A tyrosine flanked on both sides by glutamates marks the binding site on this target, a DUF4160 domain-containing protein from Bacteroidota. The surrounding strands and loops carry further glutamates, histidines and a few hydrophobic side chains. The binder is a nanobody. All structures and binding outcomes described here are computed, and none has been measured.

Target sequence: MPTISIIDSIKIDVYSREHPPPHFHAIYAEYEELIIISTLETYQGELPKTQRKKVIKWAKGREDILLENFKRLNPRL

Starting nanobody: QLQLQESGPGLVKPSETLSLTCTVSGGSSKSAFLYVGWIRQPPGKGLEWIGDIYAGENTDYNPSLENRVTISVDTSKNQFSLKLSSVTAADTAVYYCARLRHDDYGRLRIFVRGQGTLVTVSS

Co-folded model of the target and the binder:
Amino acid sequence: MPTISIIDSIKIDVYSREHPPPHFHAIYAEYEELIIISTLETYQGELPKTQRKKVIKWAKGREDILLENFKRLNPRL
Amino acid sequence: QLQLQESGPGLVKPSETLSLTCTVSGGSSKSAFLYVGWIRQPPGKGLEWIGDIYAGENTDYNPSLENRVTISVDTSKNQFSLKLSSVTAADTAVYYCARLRHDDYGRLRIFVRGQGTLVTVSS
């Protein structure tokens, strides 16, 4: 199941068949941002400022869980 | 709202290169360029996936076309393009550009599609 959490209508997803570096997807309406798990920096895409702040606040302290899910879904990386 | 518009010649001669551009406007173009691609529909037939590009770099092409197809992105112009070389009458189709997105099962699906442009390959 790709959805890890839903935060104020923001979906947090991790997918299989991905590319490094390890990242998660934050999805809000037509917006989507790929965020590097180790640094919480933008890999690609964008979110509105308010939604991005919520995602980063949620993700801090959860990097190990996010990385565990990425590795489970992408075992050859 | 996010709009995709195909542009390019409607008539291409056999053996030449079909070249189309998709212009992205409205919405979040940075989000749109995460997954973009091209599909086509030959007359009287179903949709055929041509290829897509992930994050401006990672291309995945239909194996039946891969020797003839190039997809590229120019984010500075909010555009991405299709080149299909050595065309024949079998390449006559309505061509659509698209933004892709993962569904709830993690499969890439069309999220937004252009209106389509007919390209006819004829002598």
């Amino acid at each position: 199941m790709p959805t890890i959490s839903i935060i104020d209508s923001i979906k947090i997803d991790v997918y299989s068949r991905e590319h490094p570096p390890p990242h998660f997807h934050a999805i809000y309406a037509e917006y989507e941002e790929l965020i590097i798990i180790s640094t919480l920096e933008t890999y690609q895409g964008e979110l509105p400022k308010t939604q991005r702040k919520k995602v980063i606040k949620w993700a801090k302290g959860r990097e190990d869980i996010l990385l565990e899910n990425f590795k489970r879904l992408n075992p050859r990386l | 709202q996010l709009q995709l518009q195909e542009s390019g010649p409607g008539l291409v001669k056999p053996s030449e290169t079909l070249s189309l551009t998709c212009t992205v406007s409205g919405g979040s173009s940075k989000s749109a360029f995460l997954y973009v691609g091209w599909i086509r529909q030959p007359p009287g037939k179903g949709l055929e996936w041509i290829g897509d590009i992930y994050a401006g770099e990672n291309t995945d092409y239909n194996p039946s076309l891969e020797n003839r197809v190039t997809i590229s992105v120019d984010t500075s112009k909010n555009q991405f393009s299709l080149k299909l070389s050595s065309v024949t009458a079998a390449d006559t189709a309505v061509y659509y550009c698209a933004r892709l997105r993962h569904d709830d099962y993690g499969r890439l699906r069309i999220f937004v599609r252009g209106q389509g442009t007919l390209v006819t390959v004829s002598s």

Numbering is sequential along each chain and follows no antibody scheme. Residues belong to the binder unless identified as the target's. Each trial modifies the working design, the best variant so far.

## Trial 1: H102R

H102R, in CDR3, is predicted to improve binding and is carried forward. Histidine rests against target Y15. Arginine keeps that contact and adds a salt bridge to target E18 and a hydrogen bond to the target S16 backbone. Its length and positive charge probably suit this loop.

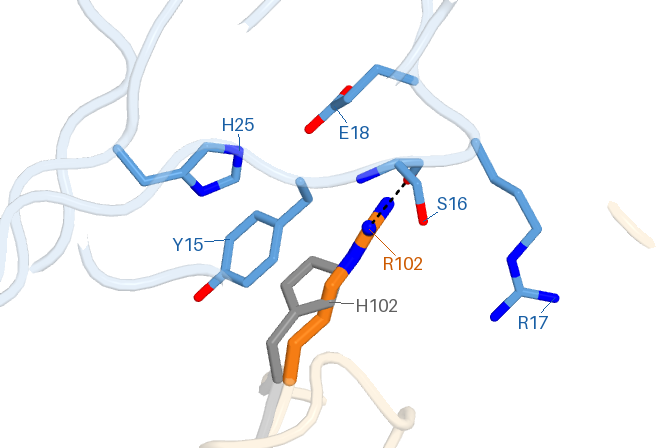
H102R near target Y15, S16 and E18, with the old side chain gray, the new one orange and target residues blue. The close-ups each come from a single predicted structure, whose polar contacts are dashed; the discussion ignores those that don't recur across predictions.

## Trial 2: L34S/R99Y

L34S/R99Y comes out behind in the prediction. In CDR1, leucine lies against target E32, L34, Q44 and G45, whereas serine retains only the target L34 contact and hydrogen-bonds to target E32. In CDR3, tyrosine exchanges arginine's bond to the target E30 backbone for one to target E32. Reduced packing or the loss of positive charge could be responsible.

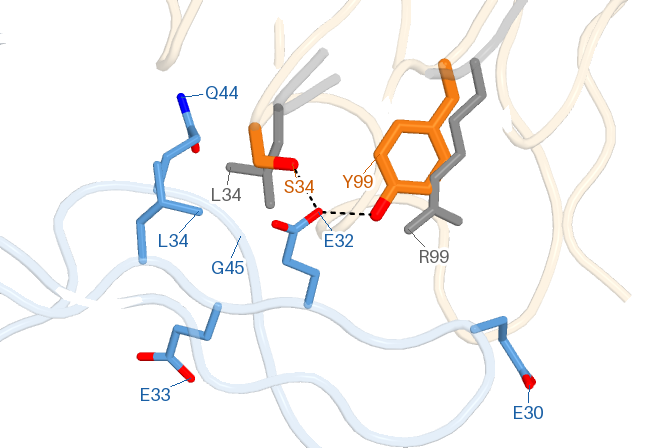
L34S/R99Y with target E30, E32, L34 and Q44.

## Trial 3: Y54P

With Y54P, in CDR2, predicted affinity is much lower. Tyrosine hydrogen-bonds to target E18, H23 and H25 and touches target H19 and L34, while proline makes no stable contact. Neighboring A55 also loses its backbone bond to target Q44, suggesting that proline distorts the loop as well as removing contacts.

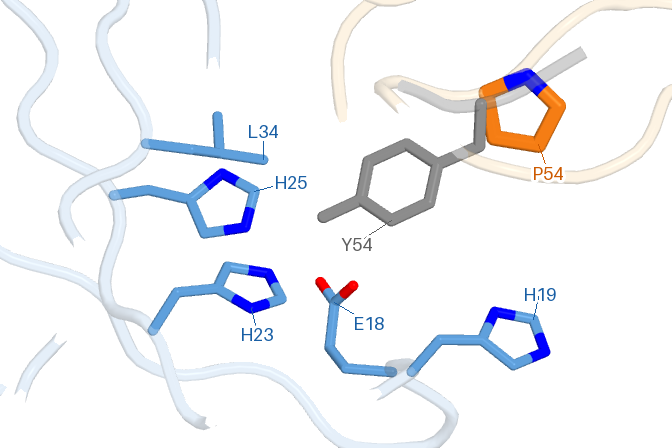
Y54P with target E18, H19, H23 and H25.

## Trial 4: R101L/D104S

The CDR3 pair R101L/D104S is predicted to impair binding severely. R101 bonds to the backbone of target A29, E30 and Y31 and forms a salt bridge with target E32, while D104 pairs with target K11. The variant cannot be placed reliably on the target. Leucine can make none of arginine's polar interactions, a plausible cause, although the two mutations are not separated.

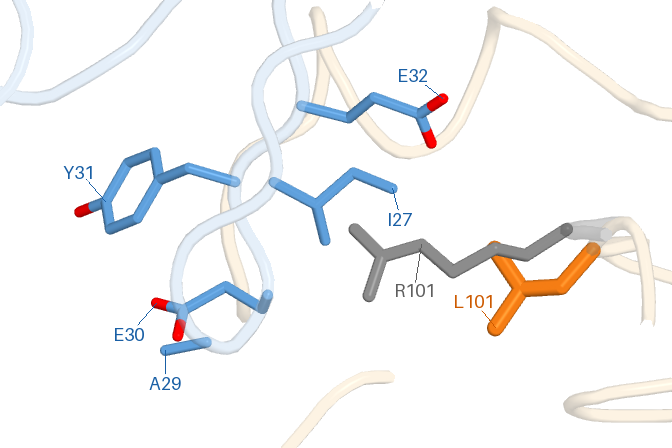
R101L with target A29, E30, Y31 and E32.

## Trial 5: G27E/K30N

G27E/K30N, in CDR1, is expected to give a much weaker binder. Glycine only grazes target E30, while the new glutamate bonds to target Y31. Asparagine bonds to target E46 but lacks lysine's contact with target G45. Elsewhere, S28 loses target E46 and R102 loses its salt bridge. A more negative loop probably fits this acidic surface poorly, despite the new bonds.

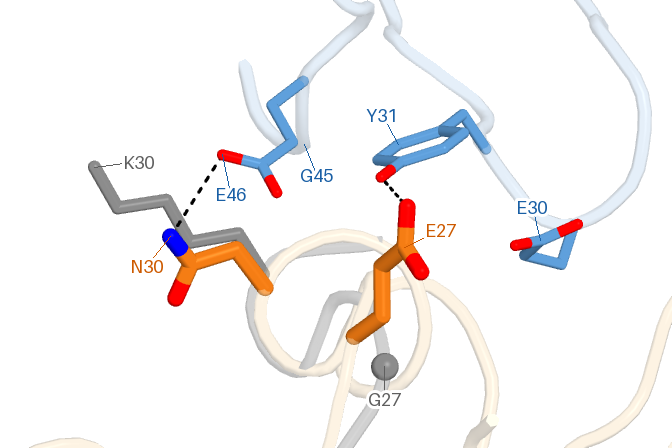
G27E/K30N with target E30, Y31, G45 and E46.

## Trial 6: S31E

S31E falls far behind in the prediction. This CDR1 serine sits against target Y31 and bonds to the backbone of target E32 and E46. No dependable binding mode emerges with glutamate, which is probably too large for the space and may be repelled by the nearby acids.

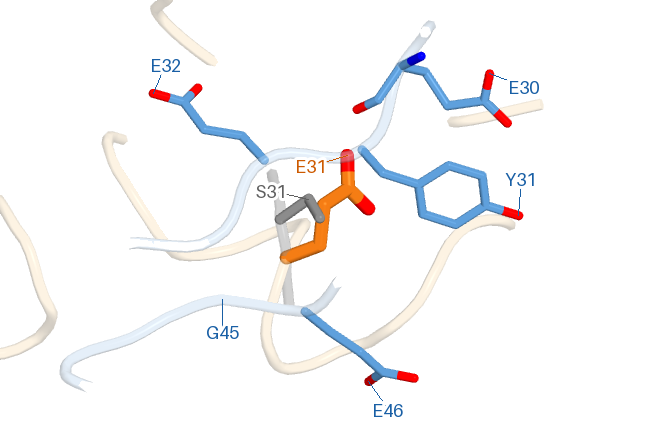
S31E with target Y31, E32 and E46.

## Trial 7: A55F/N58S

Predicted affinity is lower for A55F/N58S, in CDR2. Phenylalanine leans on target Y43 and Q44 but lacks alanine's backbone bond to the latter. Serine preserves asparagine's contacts with target H19. Y54 loses its hold on target H25, so the added bulk may shift the loop, though either mutation could contribute.

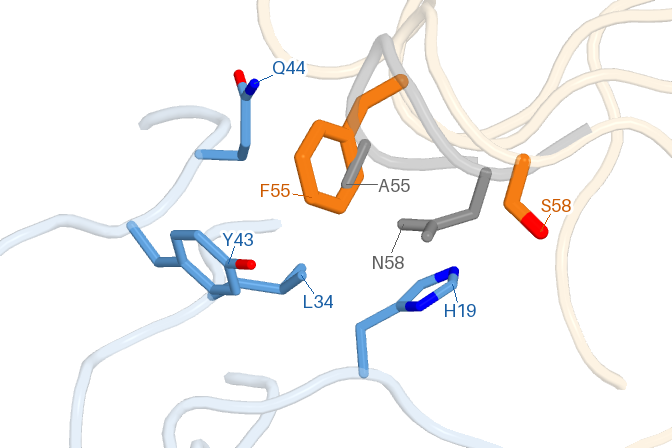
A55F/N58S with target H19, Y43 and Q44.

## Trial 8: L34I/Y54Q

L34I/Y54Q comes out ahead in the prediction and becomes the working design. Isoleucine touches the same four target residues as leucine. Glutamine gives up tyrosine's network and merely brushes target H19. Meanwhile, Y35 gains a hydrogen bond to target E18 and the F33 backbone gains one to target Q44, although several other bonds disappear. The contacts do not clearly explain the gain, but tyrosine 54 appears dispensable in this combination.

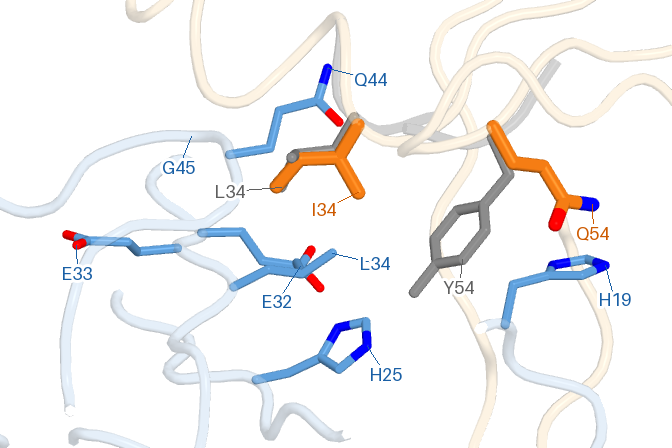
L34I/Y54Q with target H19, E32, L34 and Q44.

## Trial 9: R102Q

R102Q is predicted to impair binding greatly. Glutamine still touches target Y15 but loses the salt bridge to target E18 and the bond arginine now makes to the target R17 backbone. Together with trial 1, this suggests that positive charge matters here.

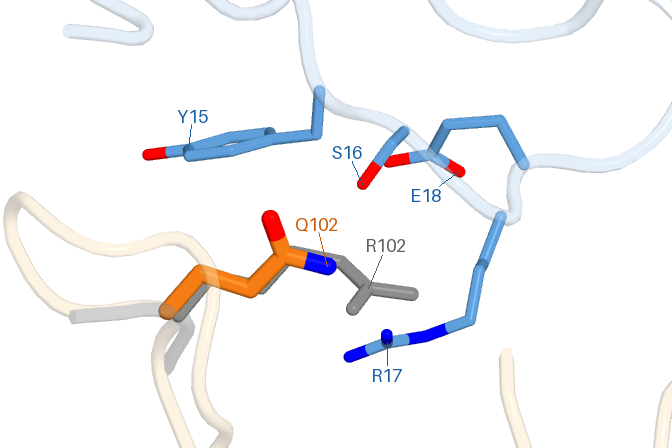
R102Q with target Y15, R17 and E18.

## Trial 10: S31K/A55H

The S31K/A55H variant is expected to be a far weaker binder. It replaces the serine that bonds to the target backbone and the alanine beside target Y43, and its position on the target is uncertain. Lysine may crowd position 31 despite a charge that complements the surface, but histidine could share the cost.

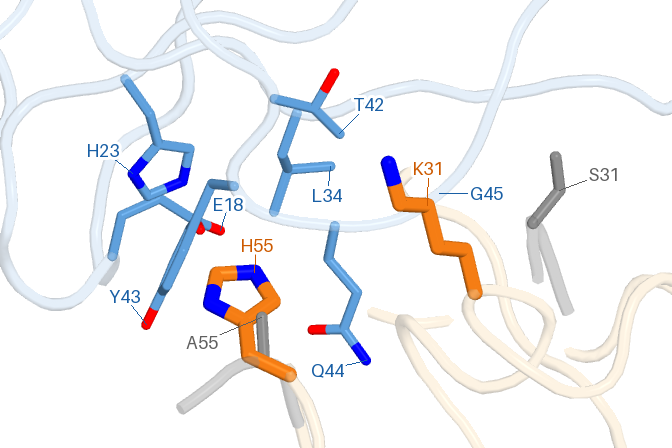
S31K/A55H laid onto the earlier design's pose, with target Y43, Q44 and G45.

## Trial 11: S31R/D104E

For S31R/D104E, predicted affinity is much lower. No reliable complex is obtained, so the new contacts are unknown. D104 has only marginal contact with target P2 and K11 in the working design, and glutamate preserves its charge. Replacing the closely held serine with bulky arginine is therefore the likelier cause.

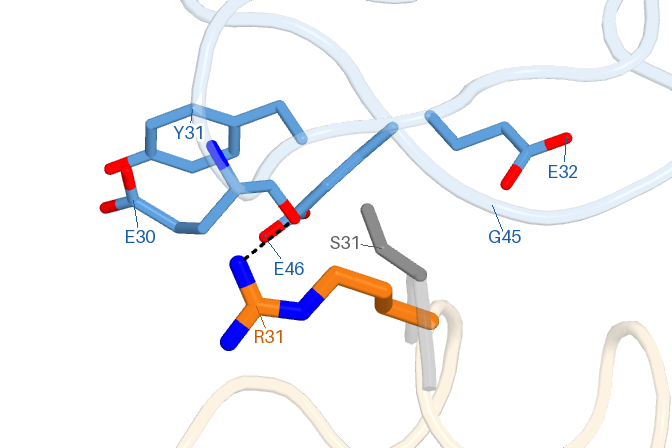
S31R with target Y31, E32 and E46.

## Trial 12: S31F/R101K

S31F/R101K comes out far behind in the prediction. Phenylalanine lies against target E30, Y31 and E46, without serine's two bonds to the target backbone. Lysine scarcely reaches target E32 and makes none of arginine's bonds to the backbone. Both losses may matter, and charge alone does not seem to reproduce the contacts of arginine's branched, multi-donor tip.

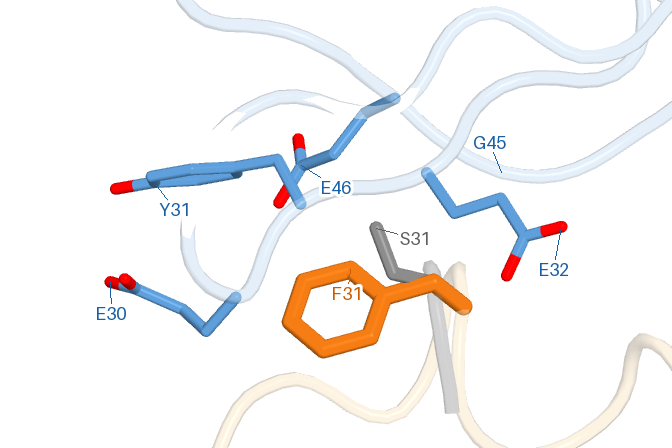
S31F with target E30, Y31, E32 and E46.

## Trial 13: F33Q/G56M

F33Q/G56M, spanning CDR1 and CDR2, is predicted to impair binding sharply. The backbones of F33 and G56 bond to target Q44 and Y43, respectively, and both bonds disappear. Glutamine has no lasting contact, and methionine only skims target Q44. The original residues may support the loop shapes that these bonds require.

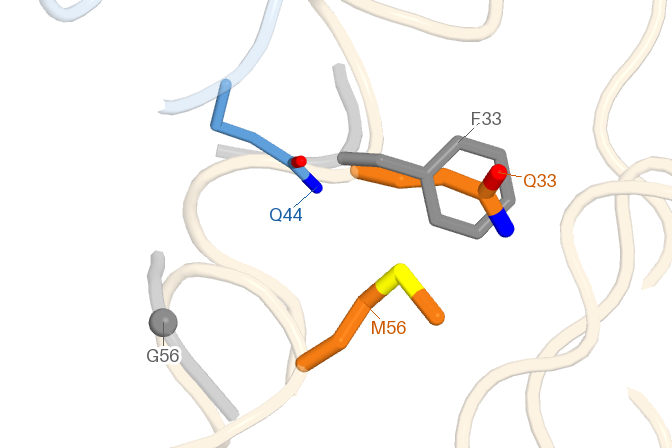
F33Q/G56M near target Q44, with the old binder laid onto the new pose.

## Trial 14: S28A/R102K

Predicted affinity is higher with S28A/R102K, and both mutations are kept. In CDR1, alanine gives up serine's bond to target E46 and rests against target E30 and Y31. Lysine retains arginine's contacts, including the salt bridge to target E18, and adds a bond to the target S16 backbone. The Y105 backbone also gains a bond to target S16. CDR3 may fit this loop better, but neither mutation is tested alone.

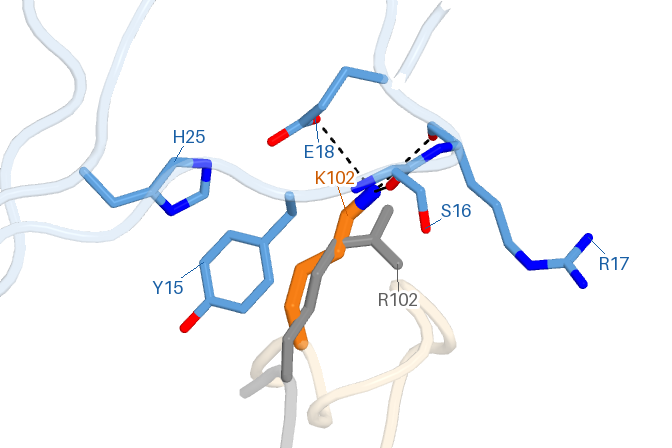
R102K with target Y15, S16, R17 and E18.

## Trial 15: A28Y/I34Y

A28Y/I34Y is expected to produce a much weaker binder. The variant has no trustworthy placement on the target. Alanine beside target E30 and Y31, and isoleucine against target E32, L34, Q44 and G45, both give way to large rings, and one or both probably lack room.

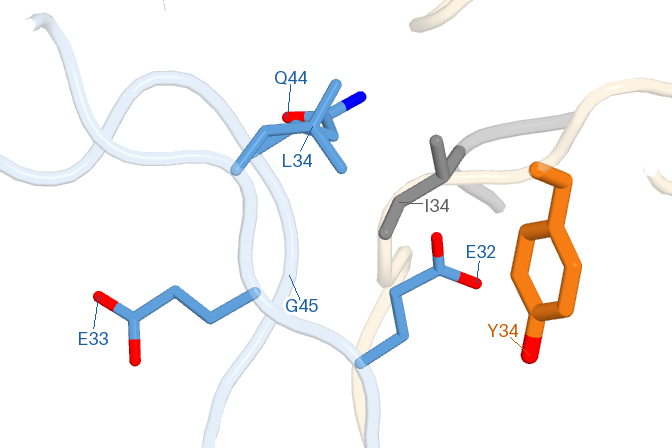
I34Y with target E32, L34, Q44 and G45.

## Trial 16: Y35F/G106L

Y35F/G106L lands far behind in the prediction. Without its hydroxyl, CDR1 residue 35 loses both its bond to target E18 and its contact with target H25. In CDR3, glycine lightly touches target S16 and R17, whereas leucine meets target P2 and Y15. K102 loses its contacts with target Y15 and S16. The missing hydroxyl, a displaced CDR3 or both could explain the drop.

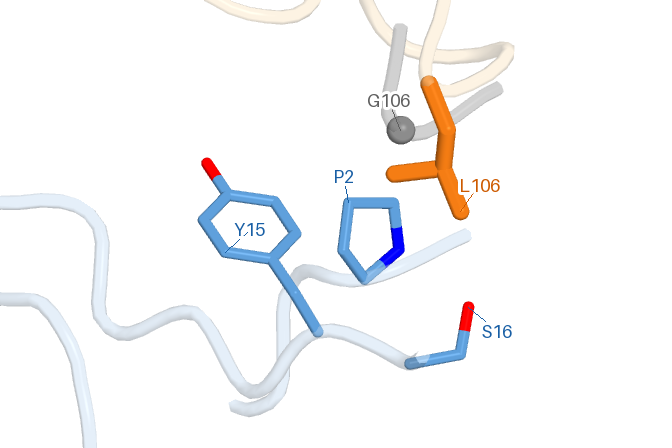
G106L near target P2, Y15 and S16, with the old binder laid onto the new pose.

## The final design and the target's preferences

The best design is that of trial 14. It carries S28A/L34I/Y54Q/H102K relative to the start and is predicted to bind far better, with a confidently modelled interface.

Final sequence: QLQLQESGPGLVKPSETLSLTCTVSGGASKSAFIYVGWIRQPPGKGLEWIGDIQAGENTDYNPSLENRVTISVDTSKNQFSLKLSSVTAADTAVYYCARLRKDDYGRLRIFVRGQGTLVTVSS

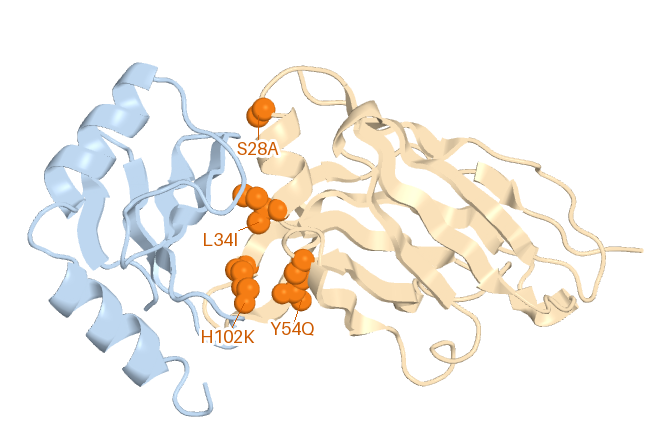
The final complex, with the target pale blue, the binder pale orange and side chains that differ from the start as orange spheres.

The predictions favor a binder that hydrogen-bonds to this target's exposed backbone and places positive charge beside its glutamates. In CDR3, this means arginine at 101 for target A29 through E32, and lysine or arginine at 102 for target E18. In CDR1, it means a small hydrogen-bonding serine at 31 and a medium-sized aliphatic residue, isoleucine or leucine, at 34. Paired mutations give less direct support for keeping K30, F33, Y35 and R99, along with small residues at 28, 55, 56 and 106. Position 54 can accept glutamine, at least alongside I34.

The predictions disfavor large or charged residues at 31, proline at 54 and loss of the charge at 102. On the evidence of paired mutations, they also argue against making CDR1 more acidic or putting aromatic rings at 28, 34 or 55.